Mutating a minibinder against an Rrf2 family regulator

The target is an Rrf2 family transcriptional regulator from Chloroflexota.

Target sequence: MPVRTACYNVERETRQFRRDCRRGQRESMKLSTKSDYGVRALIELALSGDGAPVQRAEIASRQQIPESYLDHLLGQLRRDGFVRSVRGPGGGHLLTREPAEMCLLHVIESLEGSVAPIACLEEGGECTHAPGECVQCWVWEDIYEETRRRLGDISLADLADRVRDQRRGAAANYSI

Starting binder: SRQAFINELIEEVIEMYEESGEEPEDEEDIRDIFFDLLMELTEELGITDLTEAEIAELLRMFKARVQ

This is the structural model for those sequences.
Amino acid sequence: MPVRTACYNVERETRQFRRDCRRGQRESMKLSTKSDYGVRALIELALSGDGAPVQRAEIASRQQIPESYLDHLLGQLRRDGFVRSVRGPGGGHLLTREPAEMCLLHVIESLEGSVAPIACLEEGGECTHAPGECVQCWVWEDIYEETRRRLGDISLADLADRVRDQRRGAAANYSI
Amino acid sequence: SRQAFINELIEEVIEMYEESGEEPEDEEDIRDIFFDLLMELTEELGITDLTEAEIAELLRMFKARVQ
Repeated sequence: MPVRTACYNVERETRQFRRDCRRGQRESMKLSTKSDYGVRALIELALSGDGAPVQRAEIASRQQIPESYLDHLLGQLRRDGFVRSVRGPGGGHLLTREPAEMCLLHVIESLEGSVAPIACLEEGGECTHAPGECVQCWVWEDIYEETRRRLGDISLADLADRVRDQRRGAAANYSI
Repeated sequence: SRQAFINELIEEVIEMYEESGEEPEDEEDIRDIFFDLLMELTEELGITDLTEAEIAELLRMFKARVQ
């Protein structure tokens, strides 16, 4: 039975049952729509090679993000120190640092709070097993540390470079 | 009807808010909470077709209920 089938049964609608599923979602490594859209927005800013501000409407159009969601996300990214804004004609949004200095781990942790696969690995989390009976912890701890390491090794510059490579390949195909 | 759908959606957002235990400090917090909840809910329900006008209406309804 797939793991998602167990969560599917949460359609039974009690407040307590939904709250329990939301705690489980907090423990998930899956990226939410919020994180997906936030990362897309930051990639688009990283692609601005001359450091020119990028307008919200342009980000929304290129990354297919609803403008009101993007407005909210840019506000949060600004407060968290990833984005700055310039008012007036020619204004828009910019990254606060070079794309190479901004790692994917910090972006995702800002938007999600945690990349831990289970709650007991989060700060303040507690193991629900009796002492010495949880044989799974080393597996999840190992996955958690590896996930953080891998995300920490990826910068916005790395993501932007891959997007540029993909766009160059697509343009070459259309030129033929 | 479409309005009945919007009315049901706001009730679900309000229920999520009440369960969250969030205590907003100002209007910006209220907006931030609303958008986080709406993105979560629409992802859970597979809703992809809210217009900007509908999102604005939902935000107005949320503010009226929270304040």

All structures and binding effects described here were predicted by computer, and none was measured.

The first mutant, D32E in the binder's second helix, was inferior by the score. D32 had rested against the target's H72, hydrogen-bonded to it and formed a salt bridge with target R79. Glutamate, one carbon longer, kept the packing and the bridge but lost the hydrogen bond, suggesting that reach mattered.

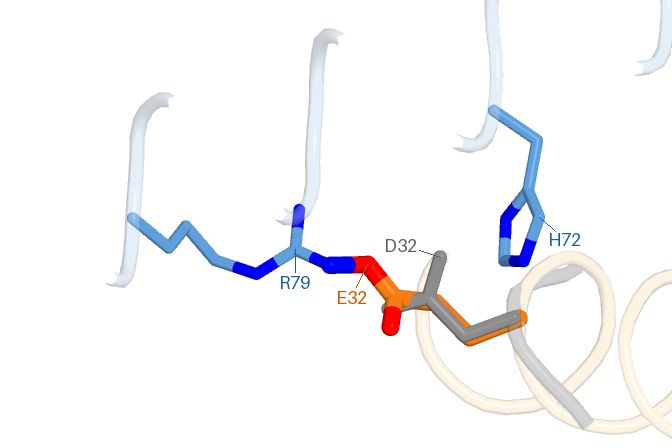
D32E near target H72 and R79, with the old side chain gray, the new one orange and target residues blue. Only one of the repeated predictions is pictured each time, with dashes for its possible hydrogen bonds; only those that persist from model to model count as bonds in the text.

E12L+D32K+L38Y was computed to be highly unfavorable, and the binder could not be placed reliably. Its E12, in the first helix, had only grazed target R18 and R22, while its L38, in the second, had leaned on target Y69. Lysine at 32 might repel the target's R79, but this mutant could not single out a cause.

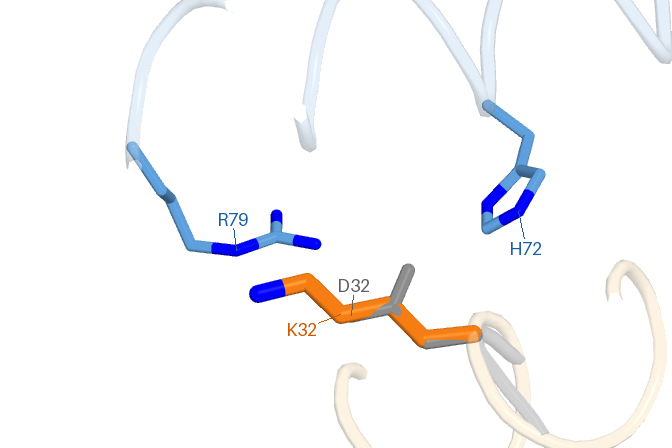
D32K overlaid on the earlier pose, with target H72 and R79.

M39P was far inferior by the score. The methionine, in the binder's second helix, had lain against target K34 and Y69, and with proline no dependable binding arrangement emerged. Proline probably both removed that packing and disrupted the helix.

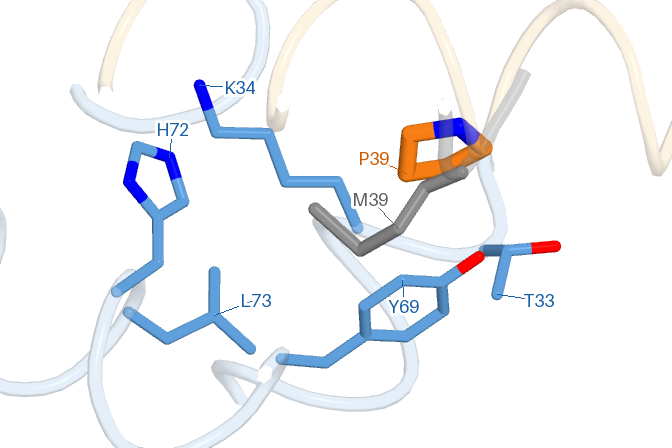
M39P among target T33, K34, Y69, H72 and L73.

E40L scored about level with the parent sequence, which was retained. Neither residue at this second-helix position touched the target consistently. The binder shifted, losing the salt bridge from its E15 to target R15 and the packing of its E43 against target S32, at no evident net cost.

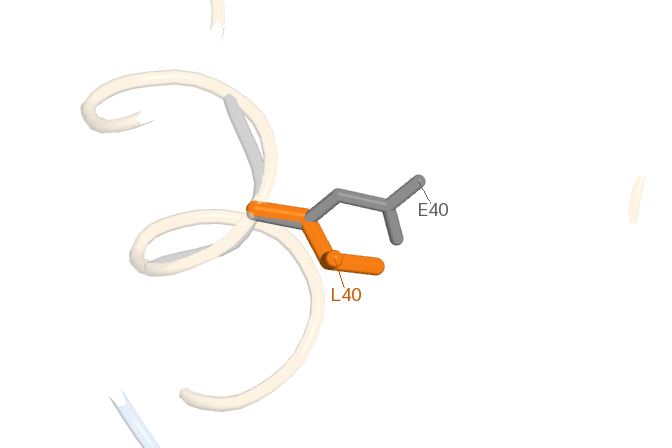
E40L with the old binder overlaid on the new pose and no target residue close enough to draw.

M16Q, in the first helix, was computed to be roughly neutral and was not kept. Methionine had just brushed target R22, and glutamine found no lasting partner. The binder moved and its E15 again let go of target R15, so that bridge looked dispensable.

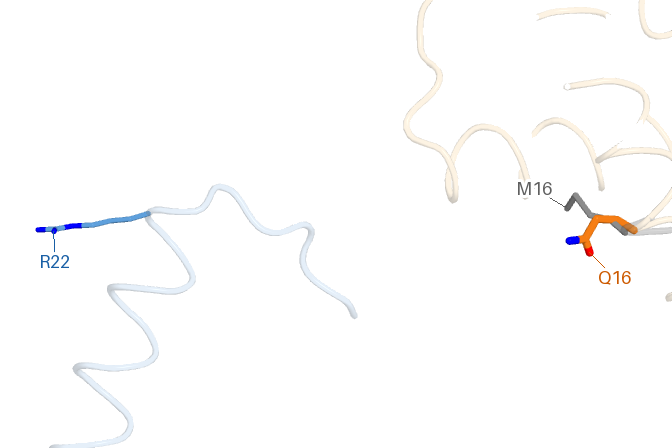
M16Q beside target R22.

In the third helix, E52Q was computed to be strongly unfavorable. The binder's E52 had nestled against target E67 and hydrogen-bonded to S68 and to the backbone of both residues. Glutamine merely skimmed E67, and binder E15 lost its bridge too. Those target residues begin a helix, where exposed backbone NH groups often suit a carboxylate better than a neutral amide.

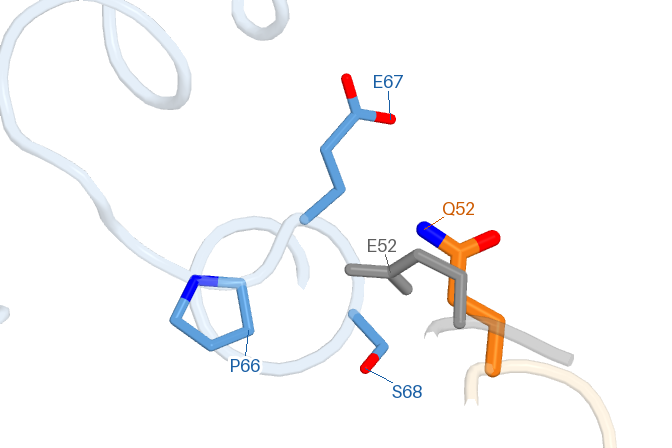
E52Q with target P66, E67 and S68.

I10M left the score essentially unchanged and was dropped. Neither side chain at this first-helix position engaged the target steadily, and the bridge from binder E15 to target R15 disappeared without apparent penalty.

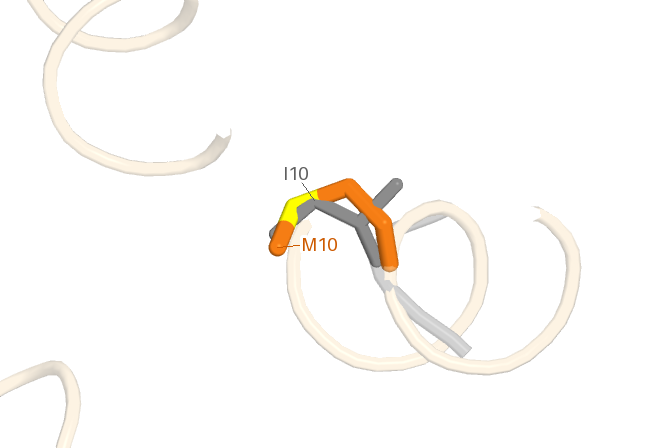
I10M, with no target residue near enough to show.

D32Q was much inferior to the parent sequence by the score. Glutamine still lay against target H72 but made neither the hydrogen bond to it nor the salt bridge with R79, and binder E15 also lost its bridge. Since the similarly sized glutamate had cost less, negative charge appeared to matter here.

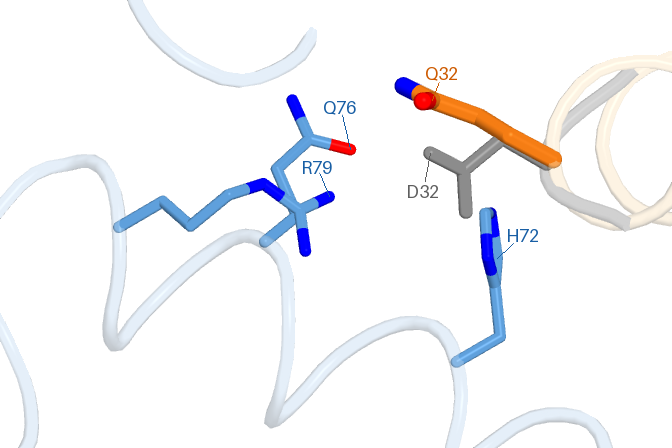
D32Q with target H72, Q76 and R79.

E52D was computed to be unfavorable. Aspartate kept the hydrogen bonds to target S68 and its backbone but lost hold of E67, and a new contact between binder I55 and S68 did not compensate. Charge seemed to preserve part of the interaction, while the rest needed glutamate's length.

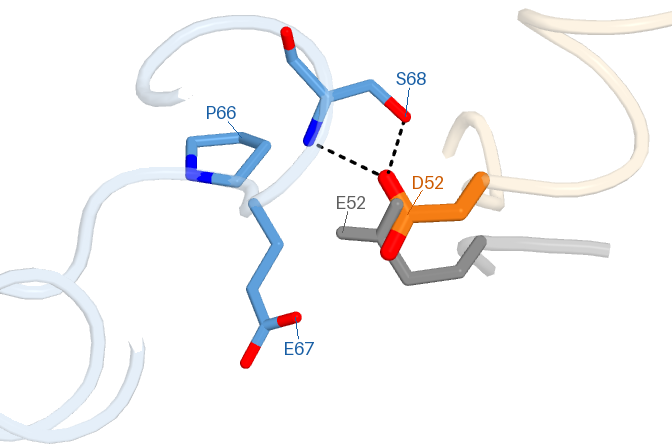
E52D with target P66, E67 and S68.

By the score, F35T in the second helix was inferior. The binder's phenylalanine had spanned target S68, Y69 and H72, whereas threonine reached only Y69 and H72. The binder shifted, its D36 settling against H72 and its E15 parting from target R15. A small side chain probably covered this surface less well than a broad ring.

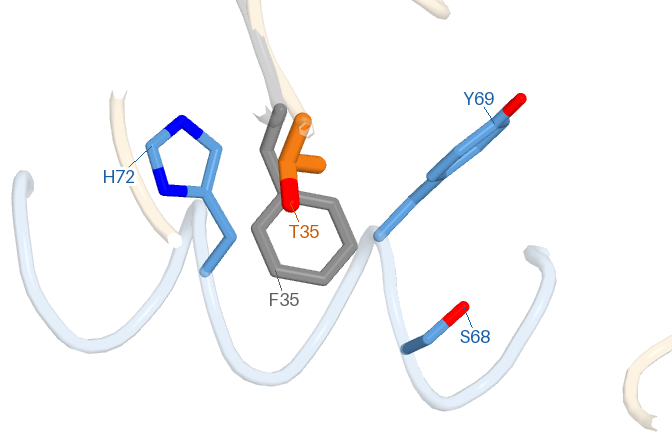
F35T facing target S68, Y69 and H72.

L38Y alone was computed to be very unfavorable. Leucine had fitted against target Y69, but with tyrosine the binder's position became uncertain, perhaps because the larger, polar-tipped ring lacked room. This change could have been enough to account for the earlier triple mutant's result.

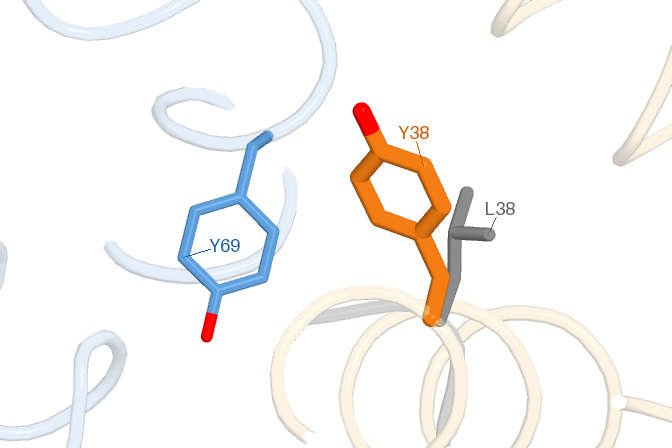
L38Y next to target Y69.

D32Y proved far inferior by the score. The binder moved, and tyrosine touched target H72 without aspartate's hydrogen bond to it or its salt bridge to R79. As with glutamine, packing apparently could not replace those polar interactions.

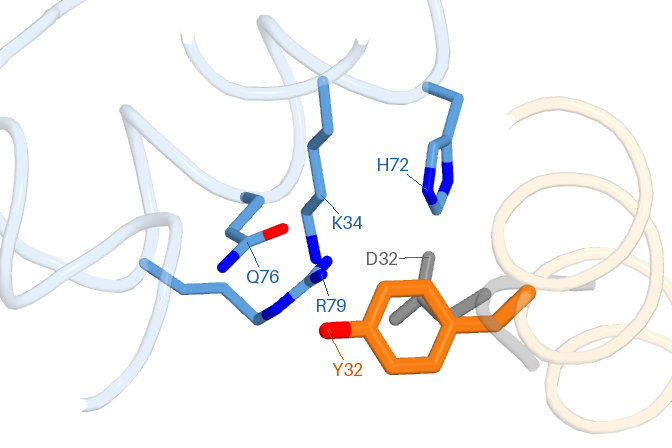
D32Y among target K34, H72, Q76 and R79.

The computed effect of M39L was unfavorable. Leucine kept methionine's contacts with target K34 and Y69 and added Y37, so the contacts alone did not explain the decline. A flexible, unbranched chain may simply have fitted better.

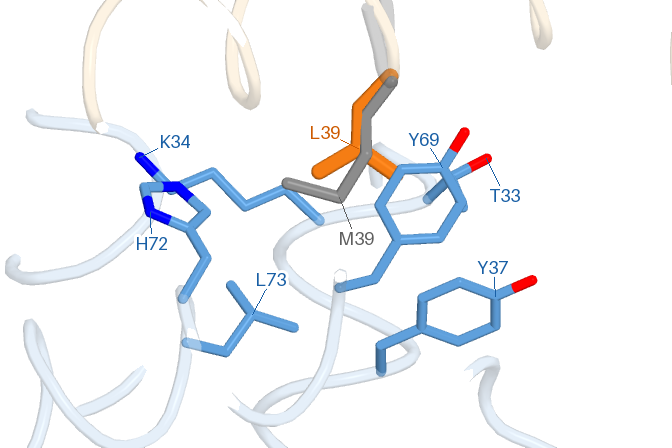
M39L with target K34, Y37, Y69 and L73.

M16E+T48V+I55M was superior by the score and became the parent sequence. In the binder's third helix, I55 had touched target Y69, and methionine reached S68 as well. E16 gave up the faint contact with target R22, and loop position 48 had no steady target partner before or after. The binder shifted and lost its E15 bridge. The wider reach of M55 may have helped, but no mutant separated the three changes.

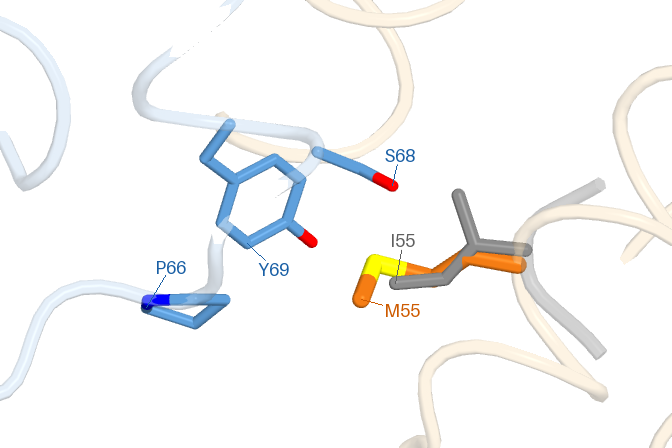
I55M with target P66, S68 and Y69.

On this background, D36E was computed to be about neutral and was not adopted. D36, in the binder's second helix, had lain against target K34, formed a salt bridge with it and hydrogen-bonded to H72. Glutamate preserved all of this and also rested on H72, so either length seemed acceptable.

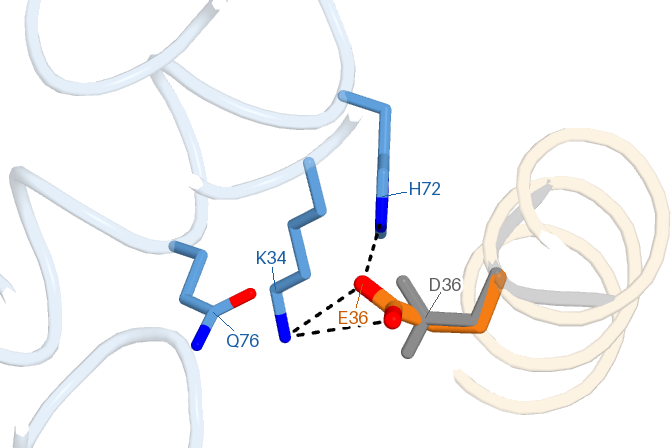
D36E near target K34, H72 and Q76, with the old binder overlaid on the new pose.

D36Q came out inferior by the score. Glutamine stayed against target K34, but the salt bridge became a hydrogen bond, the bond to H72 vanished and the binder shifted. Together with the glutamate result, this pointed to charge as the important feature.

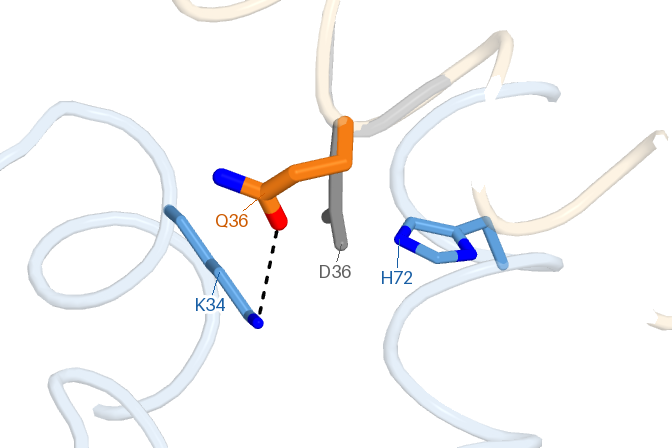
D36Q near target K34 and H72, with the old binder overlaid on the new pose.

M39Y was computed to be severely unfavorable. In the current parent sequence, M39 sat among target K34, Y69 and L73, while the tyrosine mutant could not be positioned with any certainty. A rigid ring was probably too bulky for this niche.

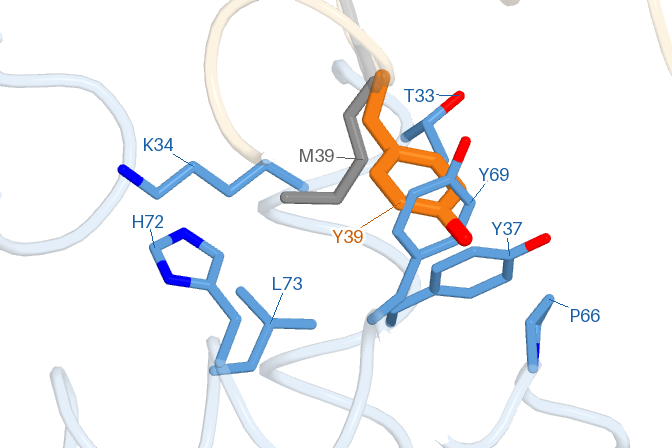
M39Y overlaid on the earlier pose, among target K34, Y69, H72 and L73.

E43D, in the second helix, was computed to be favorable and was carried forward. Both acids touched target T33 and hydrogen-bonded to its side chain and backbone. As the binder shifted, aspartate gave up glutamate's salt bridge to target K30 and its contact with S32. These losses did not explain the gain, though a shorter chain may have held T33 with less strain.

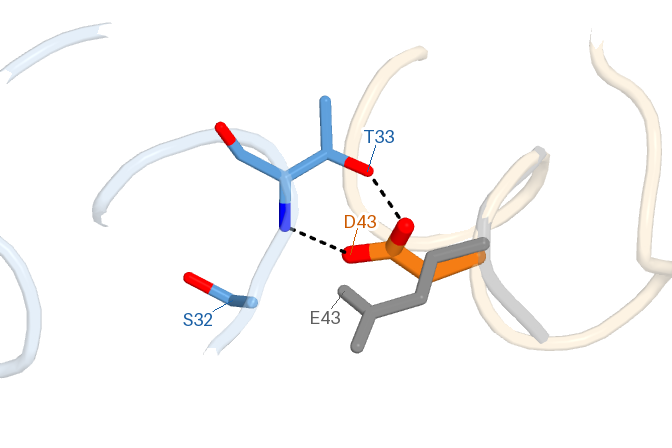
E43D near target S32 and T33, with the old binder overlaid on the new pose.

The best design was therefore M16E+E43D+T48V+I55M, far superior to the start by the score and with a confidently predicted interface.

Final binder: SRQAFINELIEEVIEEYEESGEEPEDEEDIRDIFFDLLMELTDELGIVDLTEAEMAELLRMFKARVQ

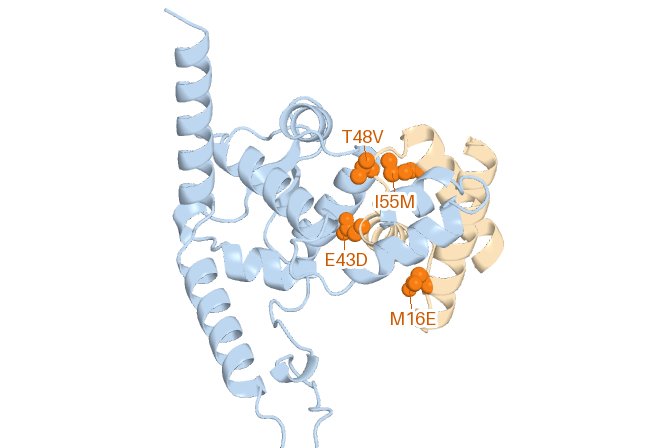
The final complex, with the target pale blue, the binder pale orange and the changed side chains as orange spheres.

For this target, the predictions favor a binder whose second and third helices surround a hydrophobic patch with well-placed acids. The patch covers target Y69, using phenylalanine at binder position 35, leucine at 38 and methionine at 39. Methionine at 55 joins them, although its own contribution was not isolated.

Among the binder's acids, the predictions prefer aspartate at 32 for target H72 and R79, either acid at 36 for K34 and H72, aspartate at 43 for T33, and glutamate at 52 for E67 and S68. Binder R31 also formed a salt bridge with target D71 in the final model, but was never varied.

The predictions argue against neutralizing binder positions 32, 36 or 52, lengthening 32, shortening 52, or shrinking 35 to threonine. They also disfavor tyrosine at 38 and tyrosine, proline or leucine at 39. Single changes at 10, 16 and 40, outside the main interface, made little computed difference.